Client: My target is apolipoprotein D from cichlid fish: MSAVYLLLLLVPAISAQTFHWGACPTPNVQSNFTLQPYMGKWYEIEKLPDIFERGQCIREENTMMEDGTVQVLYSQVWDPQNHQGKRWYLEGTAKVIDPQEPAKLGVNFMSFLPNTPYWVLSTDYTNYSVVYSCKDVFGIFYFDFAWILARSPSLPPQIVDQAKQMLINEGIDISNMTPTDQSCSV

My starting minibinder is: GIKDKVKALVEAVFEQASQQLAMLKEQAMDDDDDGEDLEEFVEDALSVLQENLKKVMEIVDEQ

Predicted structure:
Amino acid sequence: MSAVYLLLLLVPAISAQTFHWGACPTPNVQSNFTLQPYMGKWYEIEKLPDIFERGQCIREENTMMEDGTVQVLYSQVWDPQNHQGKRWYLEGTAKVIDPQEPAKLGVNFMSFLPNTPYWVLSTDYTNYSVVYSCKDVFGIFYFDFAWILARSPSLPPQIVDQAKQMLINEGIDISNMTPTDQSCSV
Amino acid sequence: GIKDKVKALVEAVFEQASQQLAMLKEQAMDDDDDGEDLEEFVEDALSVLQENLKKVMEIVDEQ
Repeated sequence: MSAVYLLLLLVPAISAQTFHWGACPTPNVQSNFTLQPYMGKWYEIEKLPDIFERGQCIREENTMMEDGTVQVLYSQVWDPQNHQGKRWYLEGTAKVIDPQEPAKLGVNFMSFLPNTPYWVLSTDYTNYSVVYSCKDVFGIFYFDFAWILARSPSLPPQIVDQAKQMLINEGIDISNMTPTDQSCSV
Repeated sequence: GIKDKVKALVEAVFEQASQQLAMLKEQAMDDDDDGEDLEEFVEDALSVLQENLKKVMEIVDEQ
């Protein structure tokens, strides 16, 4: 097996703050997850830092397709100088990888790359979602991502704190989690 | 040794990230379709990626 295949398995939205030794955590996921009520718009409230999410008003809009896959329309506003920055969009697809584990999706934005894990750890479908993604390299080191999502551009602080505690309880290091500016979403 | 192998794997991860960022302009679109904000975003992200590579290499060197 050539080194090229190993490189293709690496999906980066990497930050030094999310570099960890060892293998990925194996968190529990949302029990009895159903995909249809999860569809629609999710605003990003907080995240572990990643290279691709440097802007404001980050959101995804998920639409069920006829074949049972999900069209994902991801977008953010890039406005580092507060000069009416513009929203850019990225279209991708998501699907359930194993029907017996419906809360574990794979997301793909570039067809030549492997799917990125999108694991719904907890959601009530109508207010919040806690999402985790992780890839390790031979169990030696890993980079991970986590998101606290909401149906509105804001989420009550008590719910954010509960979401963070869920991540901590699953062995995920959230010390570098940072809020996403949603002021331009209203 | 092992440290050198870990560094090579980290470099490979960052090289793939750099390639994905460079291709983002072809996969994404903005509201006005002029591409200037997206190009600025990609340039900023590539600069930060290089800073992160240096920081991760320092962490690996400390082992």

How does it sit?

Consultant: Every structure and binding verdict here comes from computation, with no experimental measurement behind it. The binder is two helices joined by a loop. Its ends rest against the target's Trp21 and Phe141, its loop pairs with the target's strand at Arg87 and Tyr89, and the adjoining helical turns cover the target's Phe52, Trp78 and Trp88.

Client: What does proline in place of the binder's Asp30 do?

Consultant: Predicted binding is improved, and this becomes the current lead. Asp30 lies against the target's Trp88, whereas proline only grazes it and Arg87. Proline may stiffen the loop between its backbone hydrogen bonds to the target. The binder's Asn52 also gains hydrogen bonds to the target's Ser15 and Ala16.

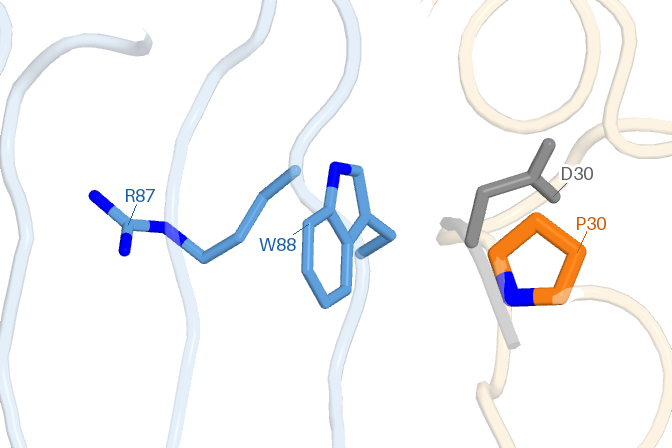
Proline in place of Asp30 near the target's Arg87 and Trp88, with the old side chain gray, the new one orange and target residues blue. Only one of the repeated predictions is pictured each time, with dashes for its possible hydrogen bonds; the text follows the consensus of the predictions, so the two can differ.

Client: And glutamate in place of Gln20, in the first helix?

Consultant: Predicted binding is essentially unchanged, so the current lead stays. Contact with the target's Leu113 survives, while contact with its Pro12 and a hydrogen bond to its Leu10 backbone disappear, suggesting that these contribute little.

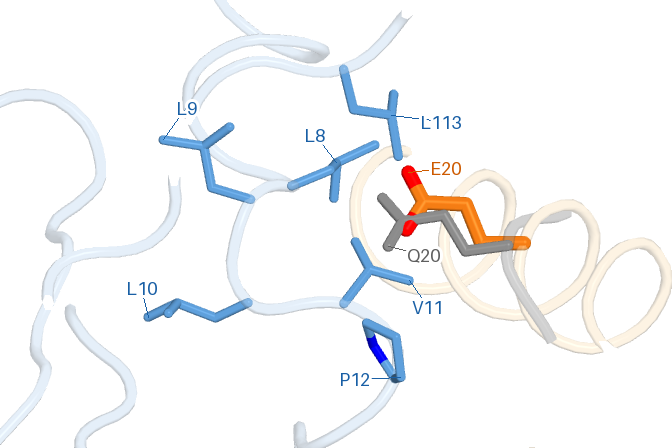
Glutamate in place of Gln20, with the target's Leu10, Pro12 and Leu113.

Client: What about glutamine in place of Leu9 and tyrosine in place of Gln16?

Consultant: That is a large predicted loss. Leu9 nestles among the target's Val137, Phe138 and Phe141, a greasy patch that glutamine leaves as the binder shifts. Tyr16 trades the target's Leu9 for its Leu113. Losing hydrophobic burial is a plausible cause, though the replacements come together.

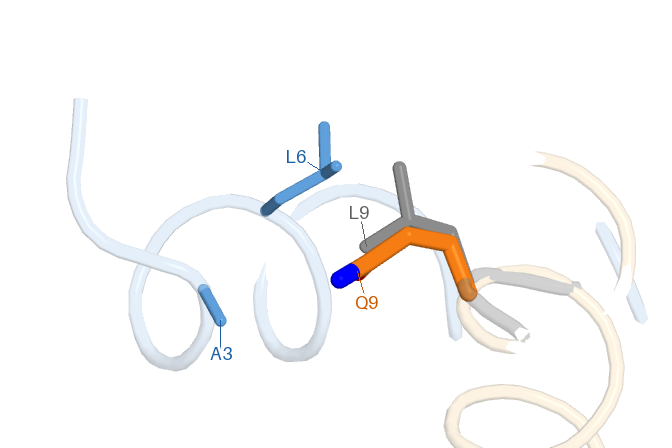
Glutamine in place of Leu9 near the target's Ala3 and Leu6, with the old binder overlaid on the new pose.

Client: Suppose the round has arginine in place of Gln16 and lysine in place of Ala28?

Consultant: The modelled interaction gets much weaker. Arg16 moves from the target's Leu9 to its Leu8. In the loop, Ala28 fits against the target's Trp88, but lysine only skims the target's Met110. The binder's Leu24 also loses the target's Leu90, so a long, charged side chain may disturb this snug region.

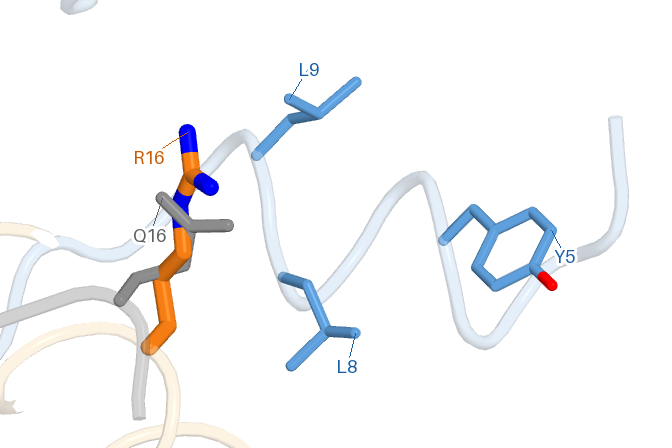
Arginine in place of Gln16, with the target's Tyr5, Leu8 and Leu9.

Client: How about leucine in place of Val6 and glutamine in place of Asp33?

Consultant: This is expected to be a weaker binder. Val6 touches the target's Trp21 and Phe141, while leucine keeps only Trp21. Loop position 33 has no lasting contact either way, so I suspect the altered fit at position 6.

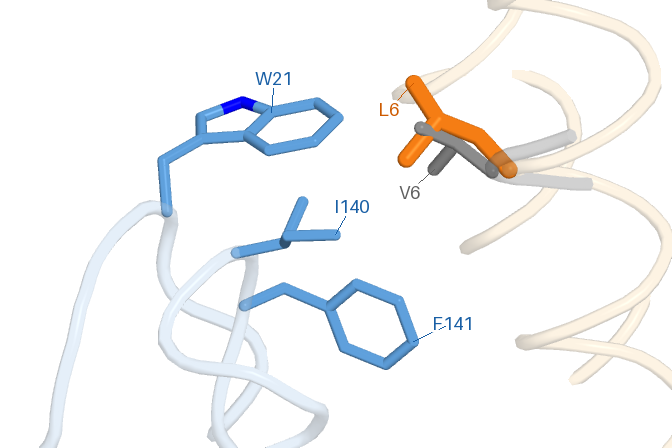
Leucine in place of Val6, with the target's Trp21, Ile140 and Phe141.

Client: What happens with glutamate in place of Asp31 and alanine in place of Val48?

Consultant: The pair brings a predicted gain and joins Pro30 in the current lead. Glu31 preserves the backbone pairing with the target's Arg87 and adds another hydrogen bond to that residue's backbone. Ala48, in the second helix, largely gives up valine's contact with the target's Ile51. Either the longer acid or the reduced bulk could be responsible.

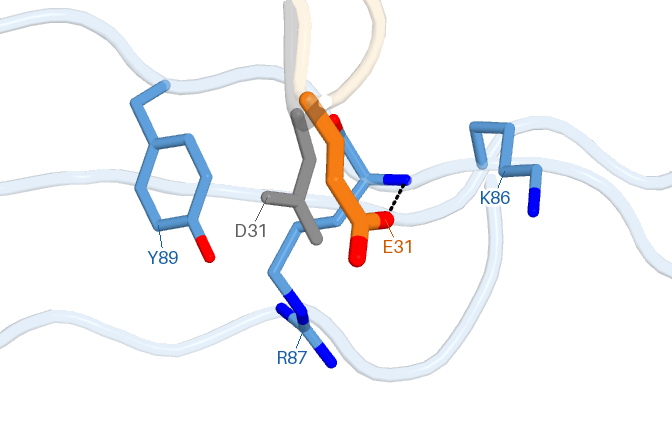
Glutamate in place of Asp31, with the target's Lys86, Arg87 and Tyr89.

Client: And arginine in place of Ala17 with valine in place of Asp37?

Consultant: The modelled interaction gets stronger, and both enter the current lead. Ala17 touches the target's Ile14, whereas arginine hydrogen-bonds to the target's Gln17. Val37 gives up aspartate's hydrogen bond to the target's Lys86 backbone, but lies against that lysine and the target's Trp78. A nonpolar group plausibly suits the indole ring, though neither replacement is seen alone.

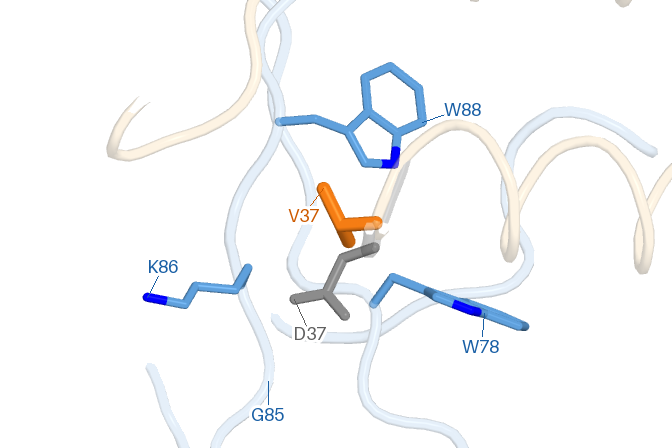
Valine in place of Asp37, with the target's Trp78, Gly85, Lys86 and Trp88.

Client: What about valine in place of Arg17 and leucine in place of Ala45?

Consultant: Predicted binding is sharply reduced. Valine cannot hydrogen-bond to the target's Gln17. Leu45 presses against the target's Ile51, Phe52 and Arg54, where alanine makes only glancing contact. The binder shifts, and its Val6 and Leu9 lose hydrophobic contacts, perhaps because the added bulk levers it out of position.

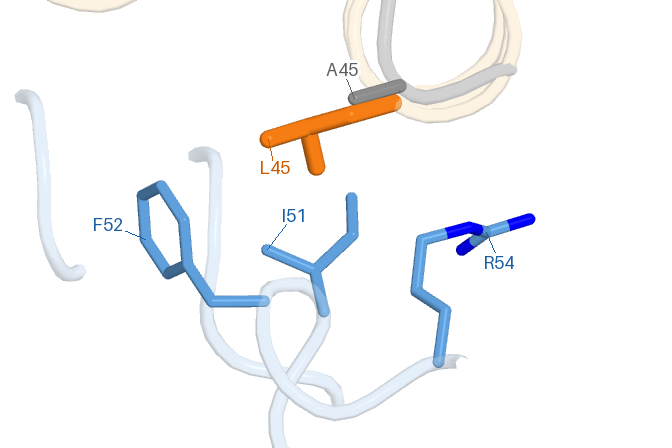
Leucine in place of Ala45 near the target's Ile51, Phe52 and Arg54, with the old binder overlaid on the new pose.

Client: How does tyrosine in place of Gln27 fare?

Consultant: It is predicted to be harmless, but is not carried forward. Glutamine, at the end of the first helix, only brushes the target. Tyrosine lies against the target's Met110 and Phe112 and hydrogen-bonds to its Ser111. The contacts do not explain why this brings no benefit.

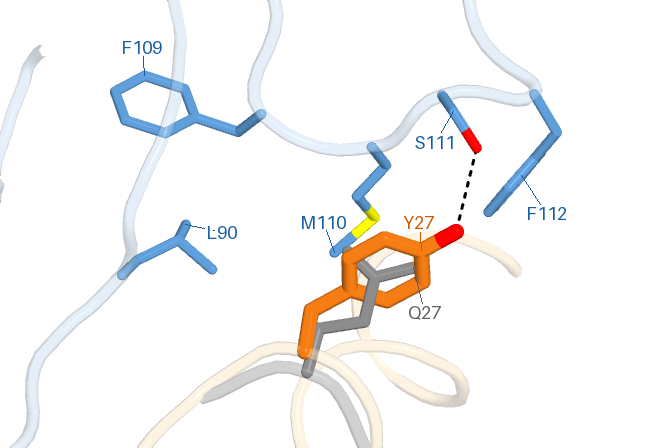
Tyrosine in place of Gln27, with the target's Met110, Ser111 and Phe112.

Client: And asparagine in place of Phe41?

Consultant: This is expected to be a far weaker binder. Phe41, in the second helix, sits among the target's Phe52, Arg54, Gln76, Trp78 and Trp88. With asparagine, the binder's placement is too uncertain to assign contacts. A small polar side chain probably cannot fill that aromatic-lined site.

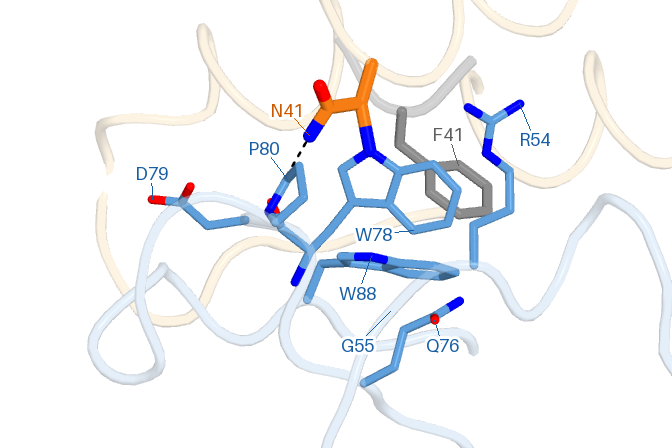
Asparagine in place of Phe41, with the target's Arg54, Gln76, Trp78 and Trp88.

Client: What follows from methionine in place of Leu24 and proline in place of Asp44?

Consultant: They are predicted to be very harmful. Leu24 touches the target's Trp88 and Leu90, and methionine exchanges the latter for the target's Phe52. Proline loses Asp44's salt bridge to the target's Arg54 and its contact with Trp78, and may also distort the second helix. The binder shifts, again dislodging its Val6 and Leu9.

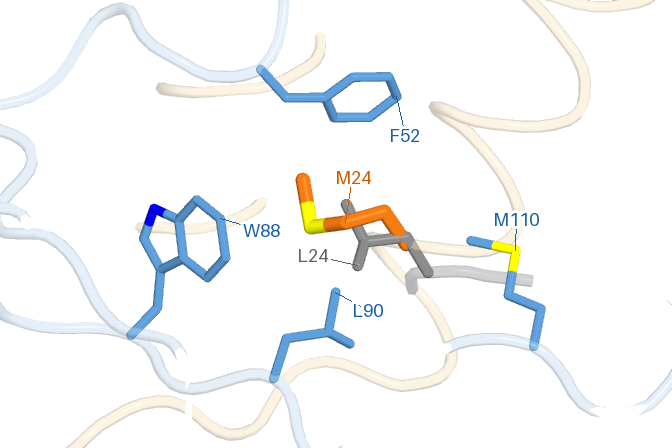
Methionine in place of Leu24, with the target's Phe52, Trp88, Leu90 and Met110.

Client: What about methionine in place of Leu38 and tyrosine in place of Phe41?

Consultant: The modelled interaction stays about the same, and the current lead stands. Met38 touches the target's Trp88, as leucine does. Tyr41 keeps most of phenylalanine's neighbours and adds hydrogen bonds to the target's Gln76 and the backbone of its Phe52 and Arg54. The ring seems to be what matters, and the new bonds may merely repay the cost of burying a hydroxyl.

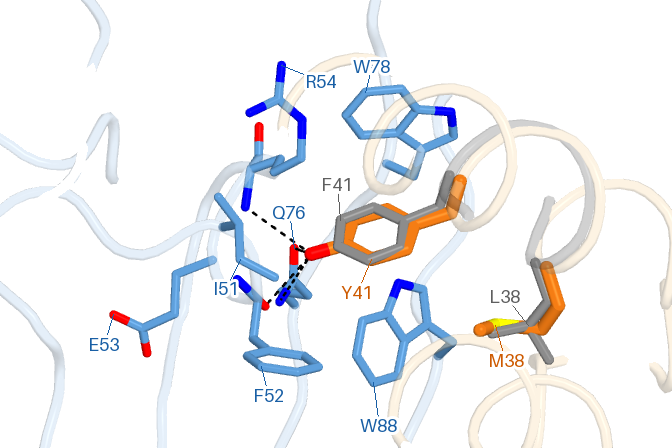
Tyrosine in place of Phe41 and methionine in place of Leu38, with the target's Phe52, Arg54, Gln76, Trp78 and Trp88.

Client: And phenylalanine in place of Leu24 with lysine in place of Asn52?

Consultant: That round is a predicted loss. Phe24 keeps leucine's partners and adds the target's Phe52. Lys52, in the second helix, still touches the target's Ala16 but loses asparagine's hydrogen bond to the target's Gln17 backbone. The pose changes, costing the binder's Val6 and Leu9 contacts, and either replacement could contribute.

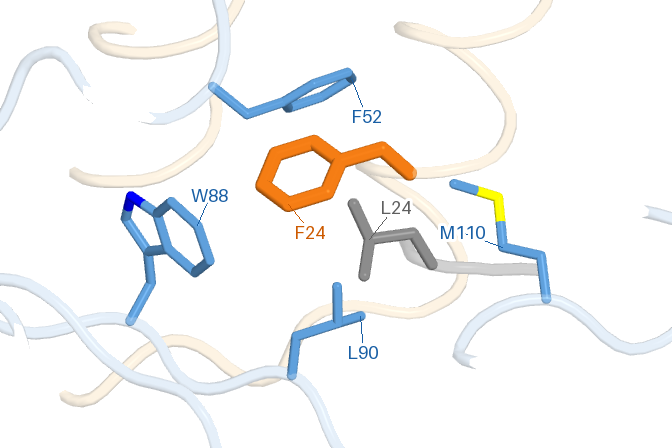
Phenylalanine in place of Leu24, with the target's Phe52, Trp88, Leu90 and Met110.

Client: What if tyrosine goes in place of both Leu21 and Met29?

Consultant: Predicted binding is reduced. Tyr21, in the first helix, keeps contact with the target's Phe52 and adds a hydrogen bond to its Ile51 backbone. Tyr29 keeps the loop's pairing with the target's Tyr89 and adds a hydrogen bond to its Glu91. These local gains apparently fail to offset a shift that displaces the binder's Val6 and Leu9.

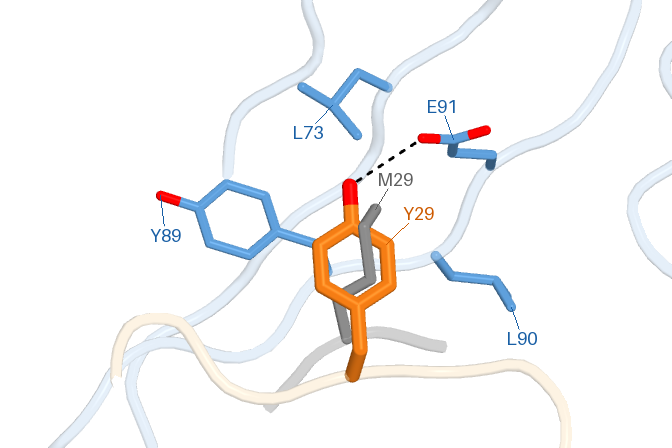
Tyrosine in place of Met29, with the target's Tyr89, Leu90 and Glu91.

Client: How about isoleucine in place of Met29?

Consultant: Predicted binding is about unchanged, so the current lead keeps methionine. Isoleucine no longer lies against the target's Tyr89, but the backbone hydrogen bond persists, as it does with tyrosine. This position probably contributes mainly through its backbone.

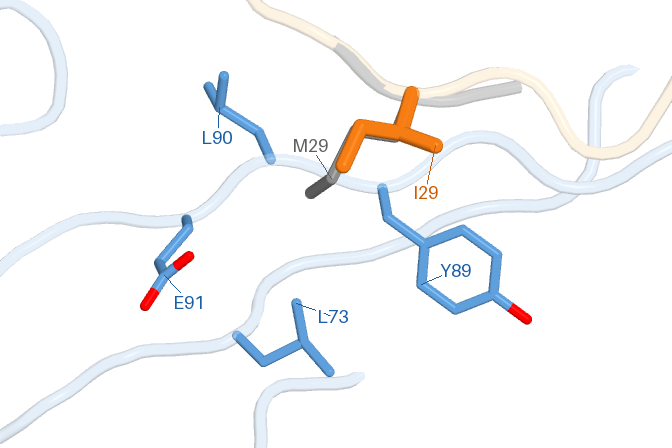
Isoleucine in place of Met29, with the target's Leu73, Tyr89, Leu90 and Glu91.

Client: And asparagine in place of Gln16 with phenylalanine in place of Leu24?

Consultant: The modelled interaction gets weaker. Gln16 only grazes the target's Leu113, and asparagine makes no lasting contact. Phe24 adds the target's Phe52 and Met110 to leucine's partners, yet the binder's Val6 and Leu9 slip again. That shift accompanies every replacement of Leu24, suggesting that leucine fits best, although each comes with another change.

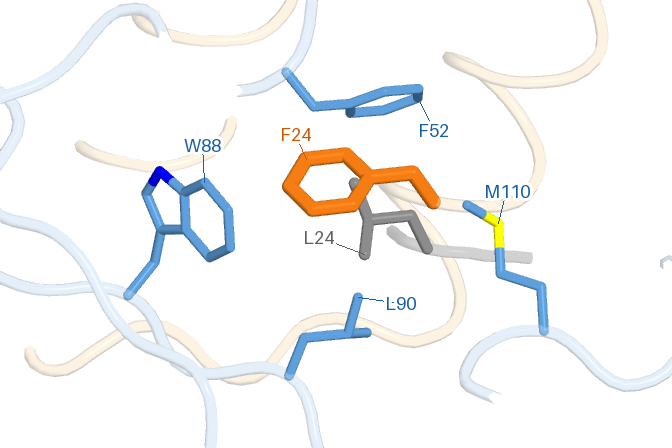
Phenylalanine in place of Leu24, with the target's Phe52, Trp88, Leu90 and Met110.

Client: Which design comes out best overall?

Consultant: The one carrying Arg17, Pro30, Glu31, Val37 and Ala48. It has a confidently modelled interface and is expected to be a much stronger binder than the starting design.

Its sequence is: GIKDKVKALVEAVFEQRSQQLAMLKEQAMPEDDDGEVLEEFVEDALSALQENLKKVMEIVDEQ

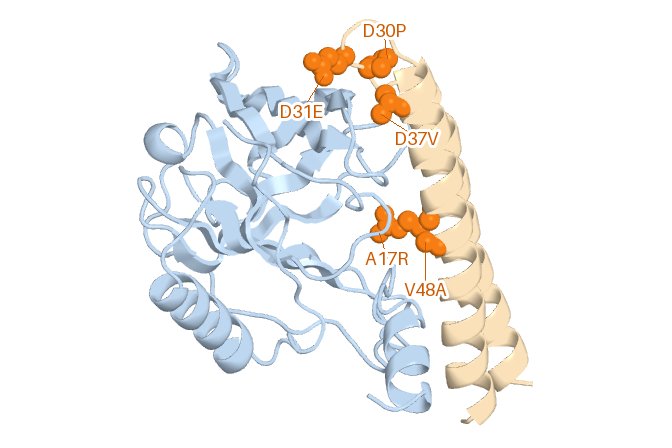
The whole final complex, with the target pale blue, the binder pale orange and side chains that differ from the start as orange spheres.

Client: So what does this target want from a binder?

Consultant: The predictions favor an aromatic ring at binder position 41, between the target's Phe52, Trp78 and Trp88, with the binder's Leu24, Ala28 and Val37 covering the neighbouring surface. They also favor keeping the aliphatic Val6 and Leu9 against the target's patch of Trp21, Val137, Phe138 and Phe141.

In the binder's loop, they favor proline at 30 and backbone pairing from positions 29 and 31 to the target's Tyr89 and Arg87. The best design also has small side chains at 45 and 48, an acid at 44 for the target's Arg54, and Arg17 and Asn52 hydrogen-bonding to the target's Gln17, though their separate contributions are uncertain.

Avoid a small polar residue at 41, and be wary of a polar residue at 9, proline at 44 and extra bulk at 21, 24, 28 or 45. In these predictions, new local contacts do not compensate when the first helix loses its hydrophobic seat.